Nanobody mutations against a TACK group hydrogenase maturation protease

This site asks a binder to handle many charged side chains, mostly acidic, interspersed with hydrophobic ones across strands, helices and loops. The target is a hydrogenase maturation protease from the TACK group of archaea, and the binder is a nanobody. All structures and outcomes here are computed predictions, not laboratory measurements.

Target sequence: MRILVAGVGNRLRRDDGFGPRVVDLLSELSLPENVELRDVGTAGLTIATDLSDYDAAIFLDTMDVEGEPGRLYKAEVEIGETVDDVGELARMTLHEVGLEGLLRFSSAIGTLPPKVILIGCKPKVLSAGIGLSPEVEMAAERAVDMVLDTLRGLRREDRE

Starting nanobody: QVQLVESGGGSVQAGGSLRLSCAASGSFLSVLAMGWYRQAPGKQRELVAAIDSRGITEYADFVKGRFTISRDNAKNTVYLQMNSLKPEDTAVYYCKALIITYGETNILRYYWGQGTQVTVSS

The predicted pose of the binder on its target:
Amino acid sequence: MRILVAGVGNRLRRDDGFGPRVVDLLSELSLPENVELRDVGTAGLTIATDLSDYDAAIFLDTMDVEGEPGRLYKAEVEIGETVDDVGELARMTLHEVGLEGLLRFSSAIGTLPPKVILIGCKPKVLSAGIGLSPEVEMAAERAVDMVLDTLRGLRREDRE
Amino acid sequence: QVQLVESGGGSVQAGGSLRLSCAASGSFLSVLAMGWYRQAPGKQRELVAAIDSRGITEYADFVKGRFTISRDNAKNTVYLQMNSLKPEDTAVYYCKALIITYGETNILRYYWGQGTQVTVSS
């Protein structure tokens, strides 16, 4: 089983740097050989074409859901076949690589892995600037543990 | 269960206006993005406009500034103000929403409305 862990977001927009920050923290750990880390901001749309190489993908991103800033959520992603035009999706996604656009584009070109998981964080501050708010920095540290737990869960499912 | 309820369709003369609305209902959910698609007879369903929870919008090229999407997050409702309507805009308009549902397992999924007819006469 090959697993991708990908950080989504813009490091130059305060808490929108959550995903990349978690990837940075994970890169300091010894991870299993079957786990690859990616920063979507540096990979761009090429990550969408690479997704077919993995059996599972874990995306780390901000989620503007109800709750207090720094709250973490894990969800299974069920994006079915899309009706969107691939050329239009590619053009929109090239302007700003966001998770929804990436998932729509990947679905349209048929590269989504069979298992897609989102670990999301409620942001506090999304203005221009570098560095996470204290609440989101603490959430990034907790998200490392959530990723590790998710990886263990995927390994158990693989043995069935 | 999650439901999307559309309203505001109907018949109008060319050059006229309509306002569509779509409300997401259900318990234990967050709506991350909402939008409108349309399907004319014999054609594929196509994006018209979308808006995410932060208010960032996307529009199809054929809109050319004639339509405006907006949302009311407190009501989980999206609106499409359609101005300067043309006969080519005649289609069934579908609401689409990206929703996370909370439960034993949280699930992020798209949901579709039933569609509302828009007819534009010459």

Numbering is sequential along each chain, with no antibody scheme. Mutations are always in the binder. Each variant is built on and compared with the template, the best design so far.

N106T changes a CDR3 asparagine that hydrogen bonds to the backbone of target K74, rests on A75 and pairs backbone to backbone with E76. The predicted loss is large. Threonine keeps the pairing but loses the K74 bond, probably because it is too short, and framework contacts with target D84 and M92 also disappear.

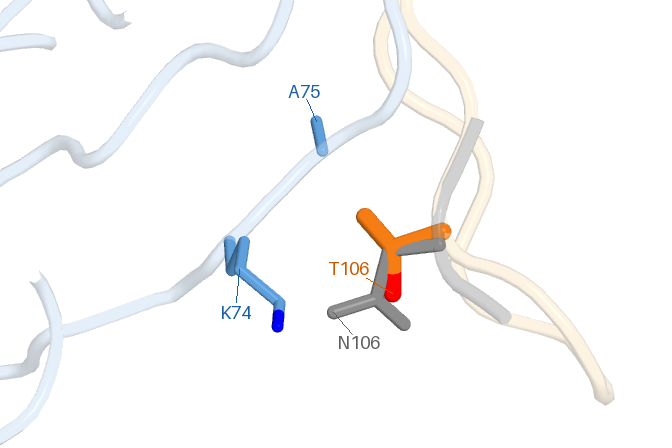
N106T beside target K74 and A75, with the old side chain gray, the new one orange and target residues blue. Only one of the repeated predictions is pictured each time, with dashes for its possible hydrogen bonds; the description keeps to bonds found in a majority of the models.

Y102T replaces a CDR3 ring that lies against target Y73. Predicted affinity is about the same. Threonine finds no steady partner, while binder S30 gains a hydrogen bond to the backbone of target D64, so the ring contact appears dispensable.

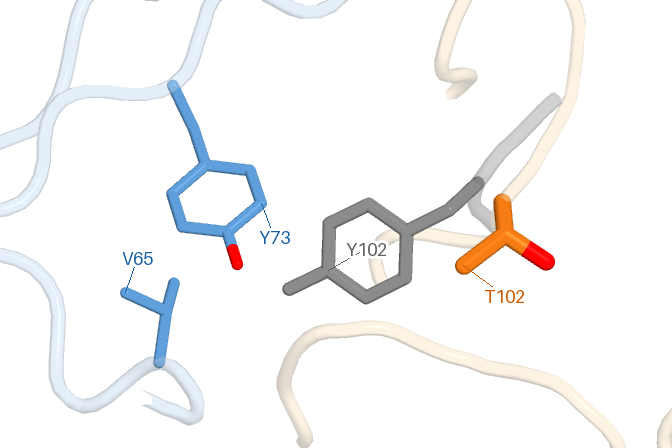
Y102T with target V65 and Y73.

R109Y removes the CDR3 salt bridge to target E78. This variant is expected to be a much weaker binder. No reliable binding arrangement emerges, which suggests that the charge pair helps locate the loop.

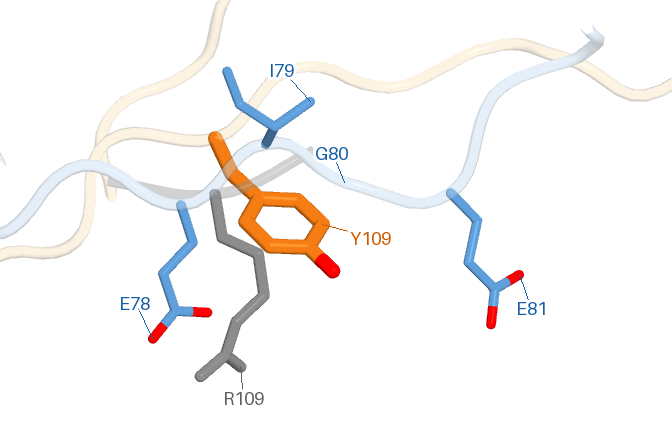
R109Y with target E78, I79, G80 and E81.

L98Y enlarges a CDR3 side chain that packs against target E100. The modelled interface deteriorates sharply. Tyrosine still touches E100, but the nanobody shifts and loses framework contacts with target V83 and M92. The long, polar-tipped ring may fit poorly here.

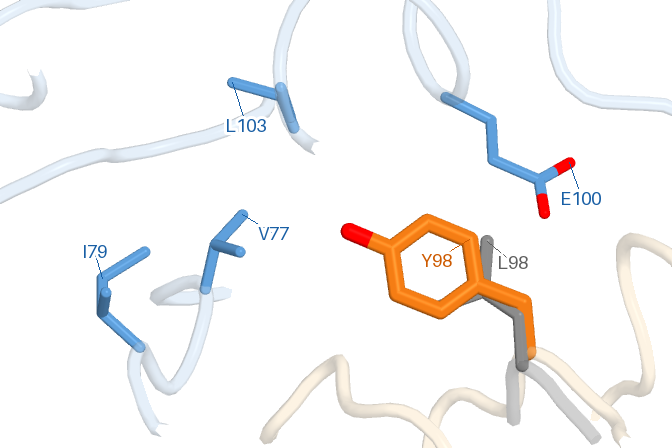
L98Y with target V77, I79, E100 and L103.

R54Y+K96R+I100W+I107R alters CDR2 R54, which touches target L126 and sits near the like-charged R13, and three CDR3 residues: K96 grazes target D84, I100 meets A75 and I107 meets E78. The predicted effect is strongly negative. The complex has no trustworthy pose, and no single mutation can be blamed.

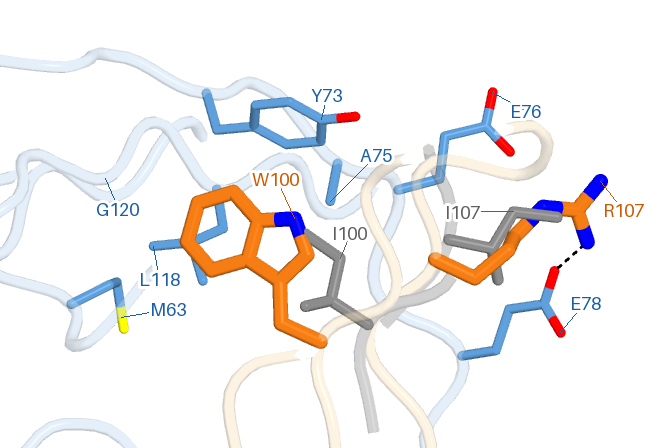
I100W and I107R with target M63, Y73, A75, E76 and E78.

R54D reverses the CDR2 charge near target R13 and L126. It is expected to reduce affinity greatly. Aspartate ends up near target D64, and the nanobody moves, losing framework contacts with target D84 and M92. The acids in this region probably matter more than its arginine.

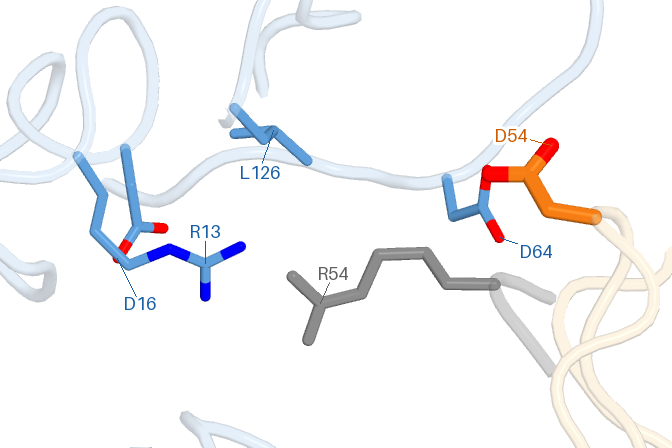
R54D with target R13, D16, D64 and L126.

In S53D+R54Y+Y59D+L108M, the original CDR2 residues touch target D64, L126 and, faintly, M92, respectively. CDR3 L108 packs on target V77 and pairs with the backbone of E76 and E78. A large loss is predicted, with no dependable pose. Adding acid beside target D64 is one possible cause among several.

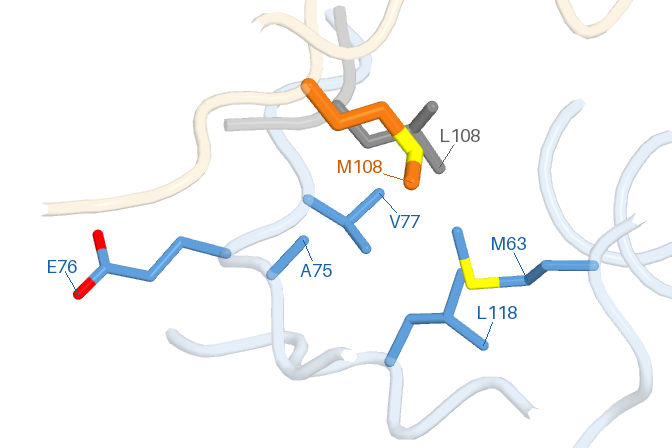
L108M laid onto the earlier design's pose, with target M63, A75, E76, V77 and L118.

N106D swaps the amide bonded to the backbone of target K74 for a carboxylate. The variant is expected to be a weaker binder. Contacts with target A75 and E76 survive, but the K74 bond goes, as it does with threonine. Aspartate has asparagine's shape without its hydrogen bond donor, so the donor is probably what counts.

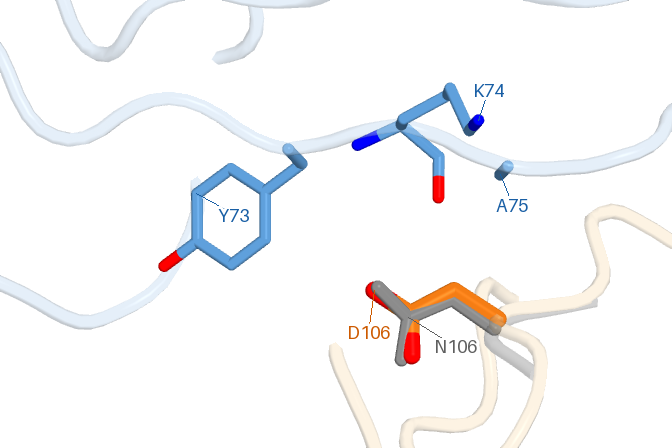
N106D with target Y73, K74 and A75.

I107N puts a small polar group where isoleucine lies along target E78. The predicted effect is severely negative, and the placement of the nanobody becomes uncertain. Asparagine may cover the glutamate's hydrocarbon stem poorly, and it is less suited to strand-like backbone geometry.

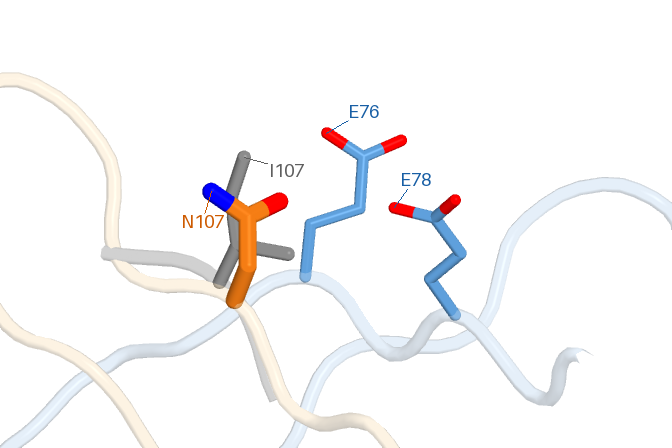
I107N with target E76 and E78.

S30K lengthens a CDR1 residue that touches target V65. Affinity is expected to fall steeply. No credible pose remains to explain why, though lysine may be too bulky despite the acids nearby.

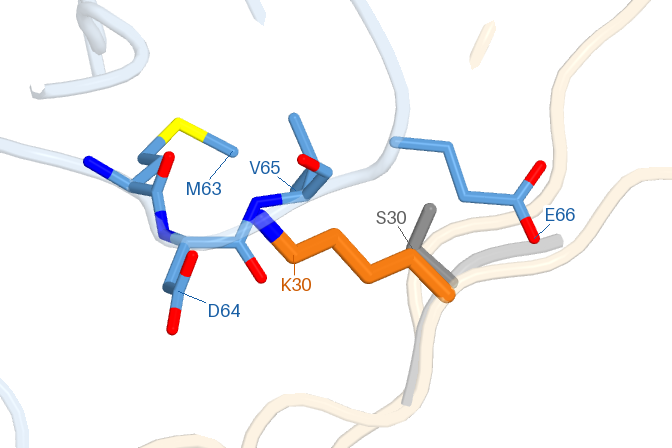
S30K laid onto the earlier design's pose, with target M63, D64, V65 and E66.

Y102P substitutes proline for the ring on target Y73. The modelled interface improves, and this variant becomes the template. Proline makes no steady contact, but binder A33 now meets target E100, and binder D61 gains a backbone hydrogen bond to target E88 despite their like charges. Since threonine brings no predicted gain here, proline may act by shaping the loop.

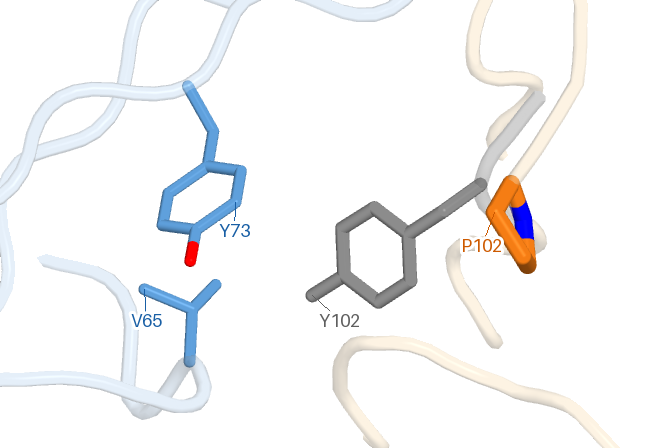
Y102P with target V65 and Y73.

A33S adds a hydroxyl to the CDR1 alanine resting against target E100. It is expected to enhance affinity and joins the template. Serine hydrogen bonds to the glutamate, plausibly satisfying it with little added bulk. That apparently outweighs losing the binder D61 backbone bond and bringing binder K96 near target R104.

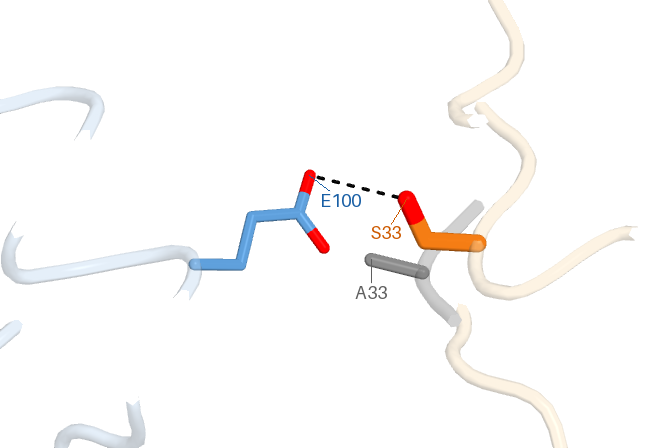
A33S with target E100.

S53E+I100F+T105I+I107R changes a serine that now only brushes target D64, along with CDR3 residues touching target M63, E76 and E78, respectively. Predicted affinity is essentially unchanged, and the template stays. F100 spreads over target M63, V65, Y73 and A75, and R107 forms salt bridges with target E76 and E78, while binder L29 leaves target Y73. The added contacts bring no net benefit, although the mutations may offset one another.

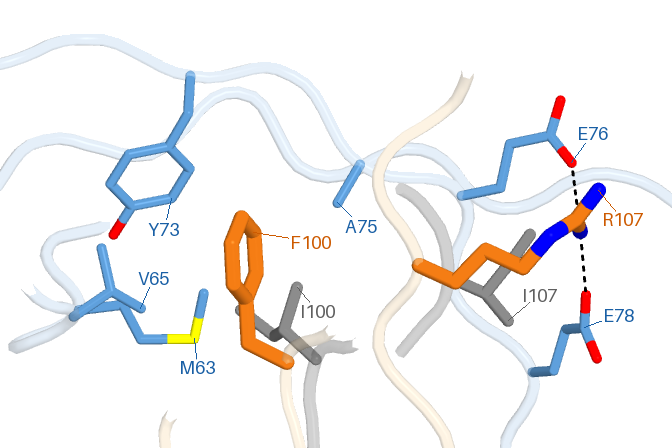
I100F and I107R with target M63, V65, Y73, A75, E76 and E78.

L32I+R54K+I100F+Y110R replaces L32 and I100, both at target M63, and R54, now hydrogen bonded to target T62. It also removes CDR3 Y110, which packs on target I79 and R104 and hydrogen bonds to E100. A much weaker binder is expected. The pose shifts, with K54 pairing with target D16 and F100 again spreading out. R110 finds backbone partners but gives up the target I79 and E100 contacts and sits against the like-charged R104, a plausible but unisolated cause.

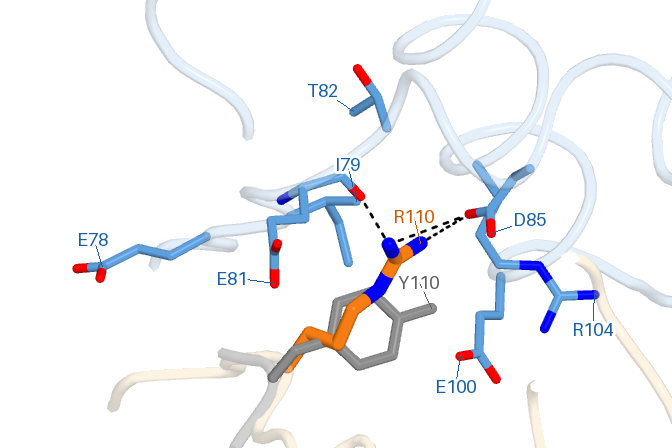
Y110R with target E78, I79, E81, T82, D85, E100 and R104.

S33R+P102Y+E104P+Y110F changes both hydroxyls bonded to target E100, plus two CDR3 residues with no steady contact. The modelled interface deteriorates markedly. R33 forms a salt bridge with target E100, F110 keeps its packing without the hydrogen bond, and Y102 returns to target Y73. P104 has no steady partner, and binder Y37 loses target V83. The glutamate may prefer the hydroxyls, though the new proline could also distort the loop.

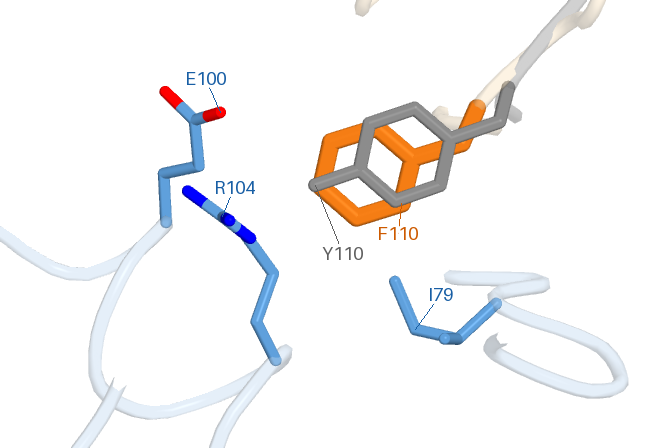
Y110F with target I79, E100 and R104.

D52N+L98F+I100V+P102Y alters D52 and P102, neither in steady contact, L98 on target E100, and I100 on target M63. This brings a predicted gain and becomes the template. F98 reaches target I79 as well as E100, V100 keeps target M63, and Y102 regains target Y73. N52 has no steady partner, but nearby R54 gains a salt bridge to target D64. Removing an acid may help that pairing, and phenylalanine may fit where tyrosine's hydroxyl does not, but neither mutation is tested alone.

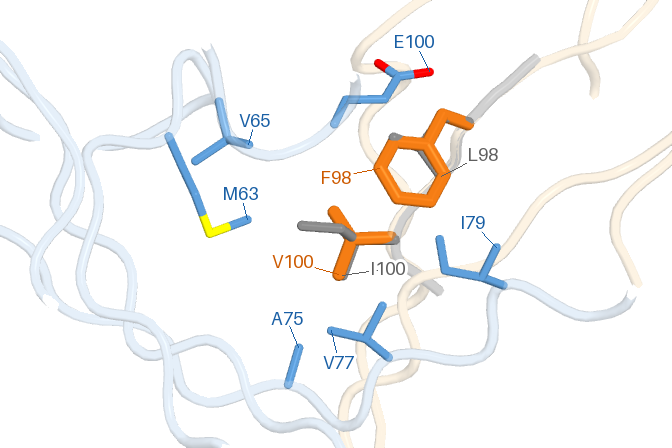
L98F and I100V with target M63, V65, A75, V77, I79 and E100.

L108N makes polar the leucine that packs on target V77 and pairs with the backbone of E76 and E78. It is expected to reduce affinity drastically, and no convincing pose is found. The hydrophobic side chain probably supports the backbone pairing.

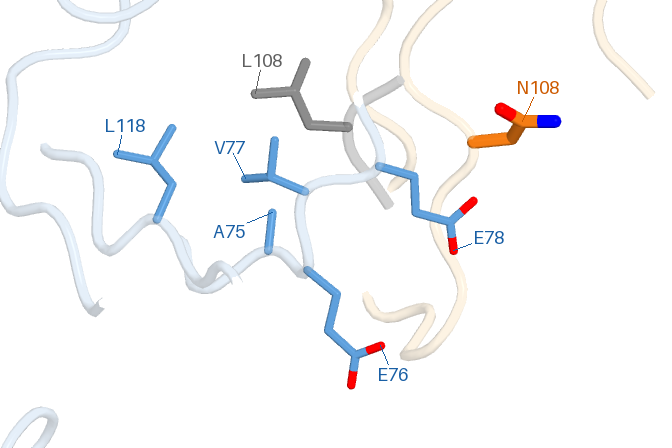
L108N laid onto the earlier design's pose, with target A75, E76, V77, E78 and L118.

The best design carries A33S+D52N+L98F+I100V, with tyrosine restored at 102. It is predicted to bind much more strongly than the start, with a confidently modelled interface.

Final nanobody: QVQLVESGGGSVQAGGSLRLSCAASGSFLSVLSMGWYRQAPGKQRELVAAINSRGITEYADFVKGRFTISRDNAKNTVYLQMNSLKPEDTAVYYCKAFIVTYGETNILRYYWGQGTQVTVSS

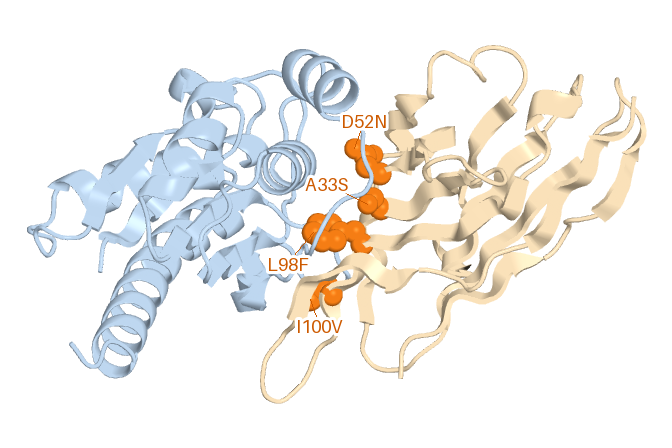
The final complex, with the target pale blue, the binder pale orange and side chains that differ from the start as orange spheres.

The predictions favor a CDR3 that runs along target K74 to E78, with asparagine at 106 as a donor, leucine at 108 and arginine at 109. Position 107 favors isoleucine over asparagine, with arginine tolerated in one combination. Around target E100 they favor serine at 33 and tyrosine at 110, with leucine or phenylalanine at 98. Position 100 needs only a modest hydrophobic side chain, and 102 is permissive. Arginine at 54 suits target D16 and D64, while framework Y37, L47 and E58 hold target V83, D84, M92 and R104.

The predictions disfavor acid at 54, lysine at 30, tyrosine at 98 or 109, threonine or aspartate at 106, and asparagine at 107 or 108. Replacing Y110 also looks risky, although it is only tried alongside other mutations.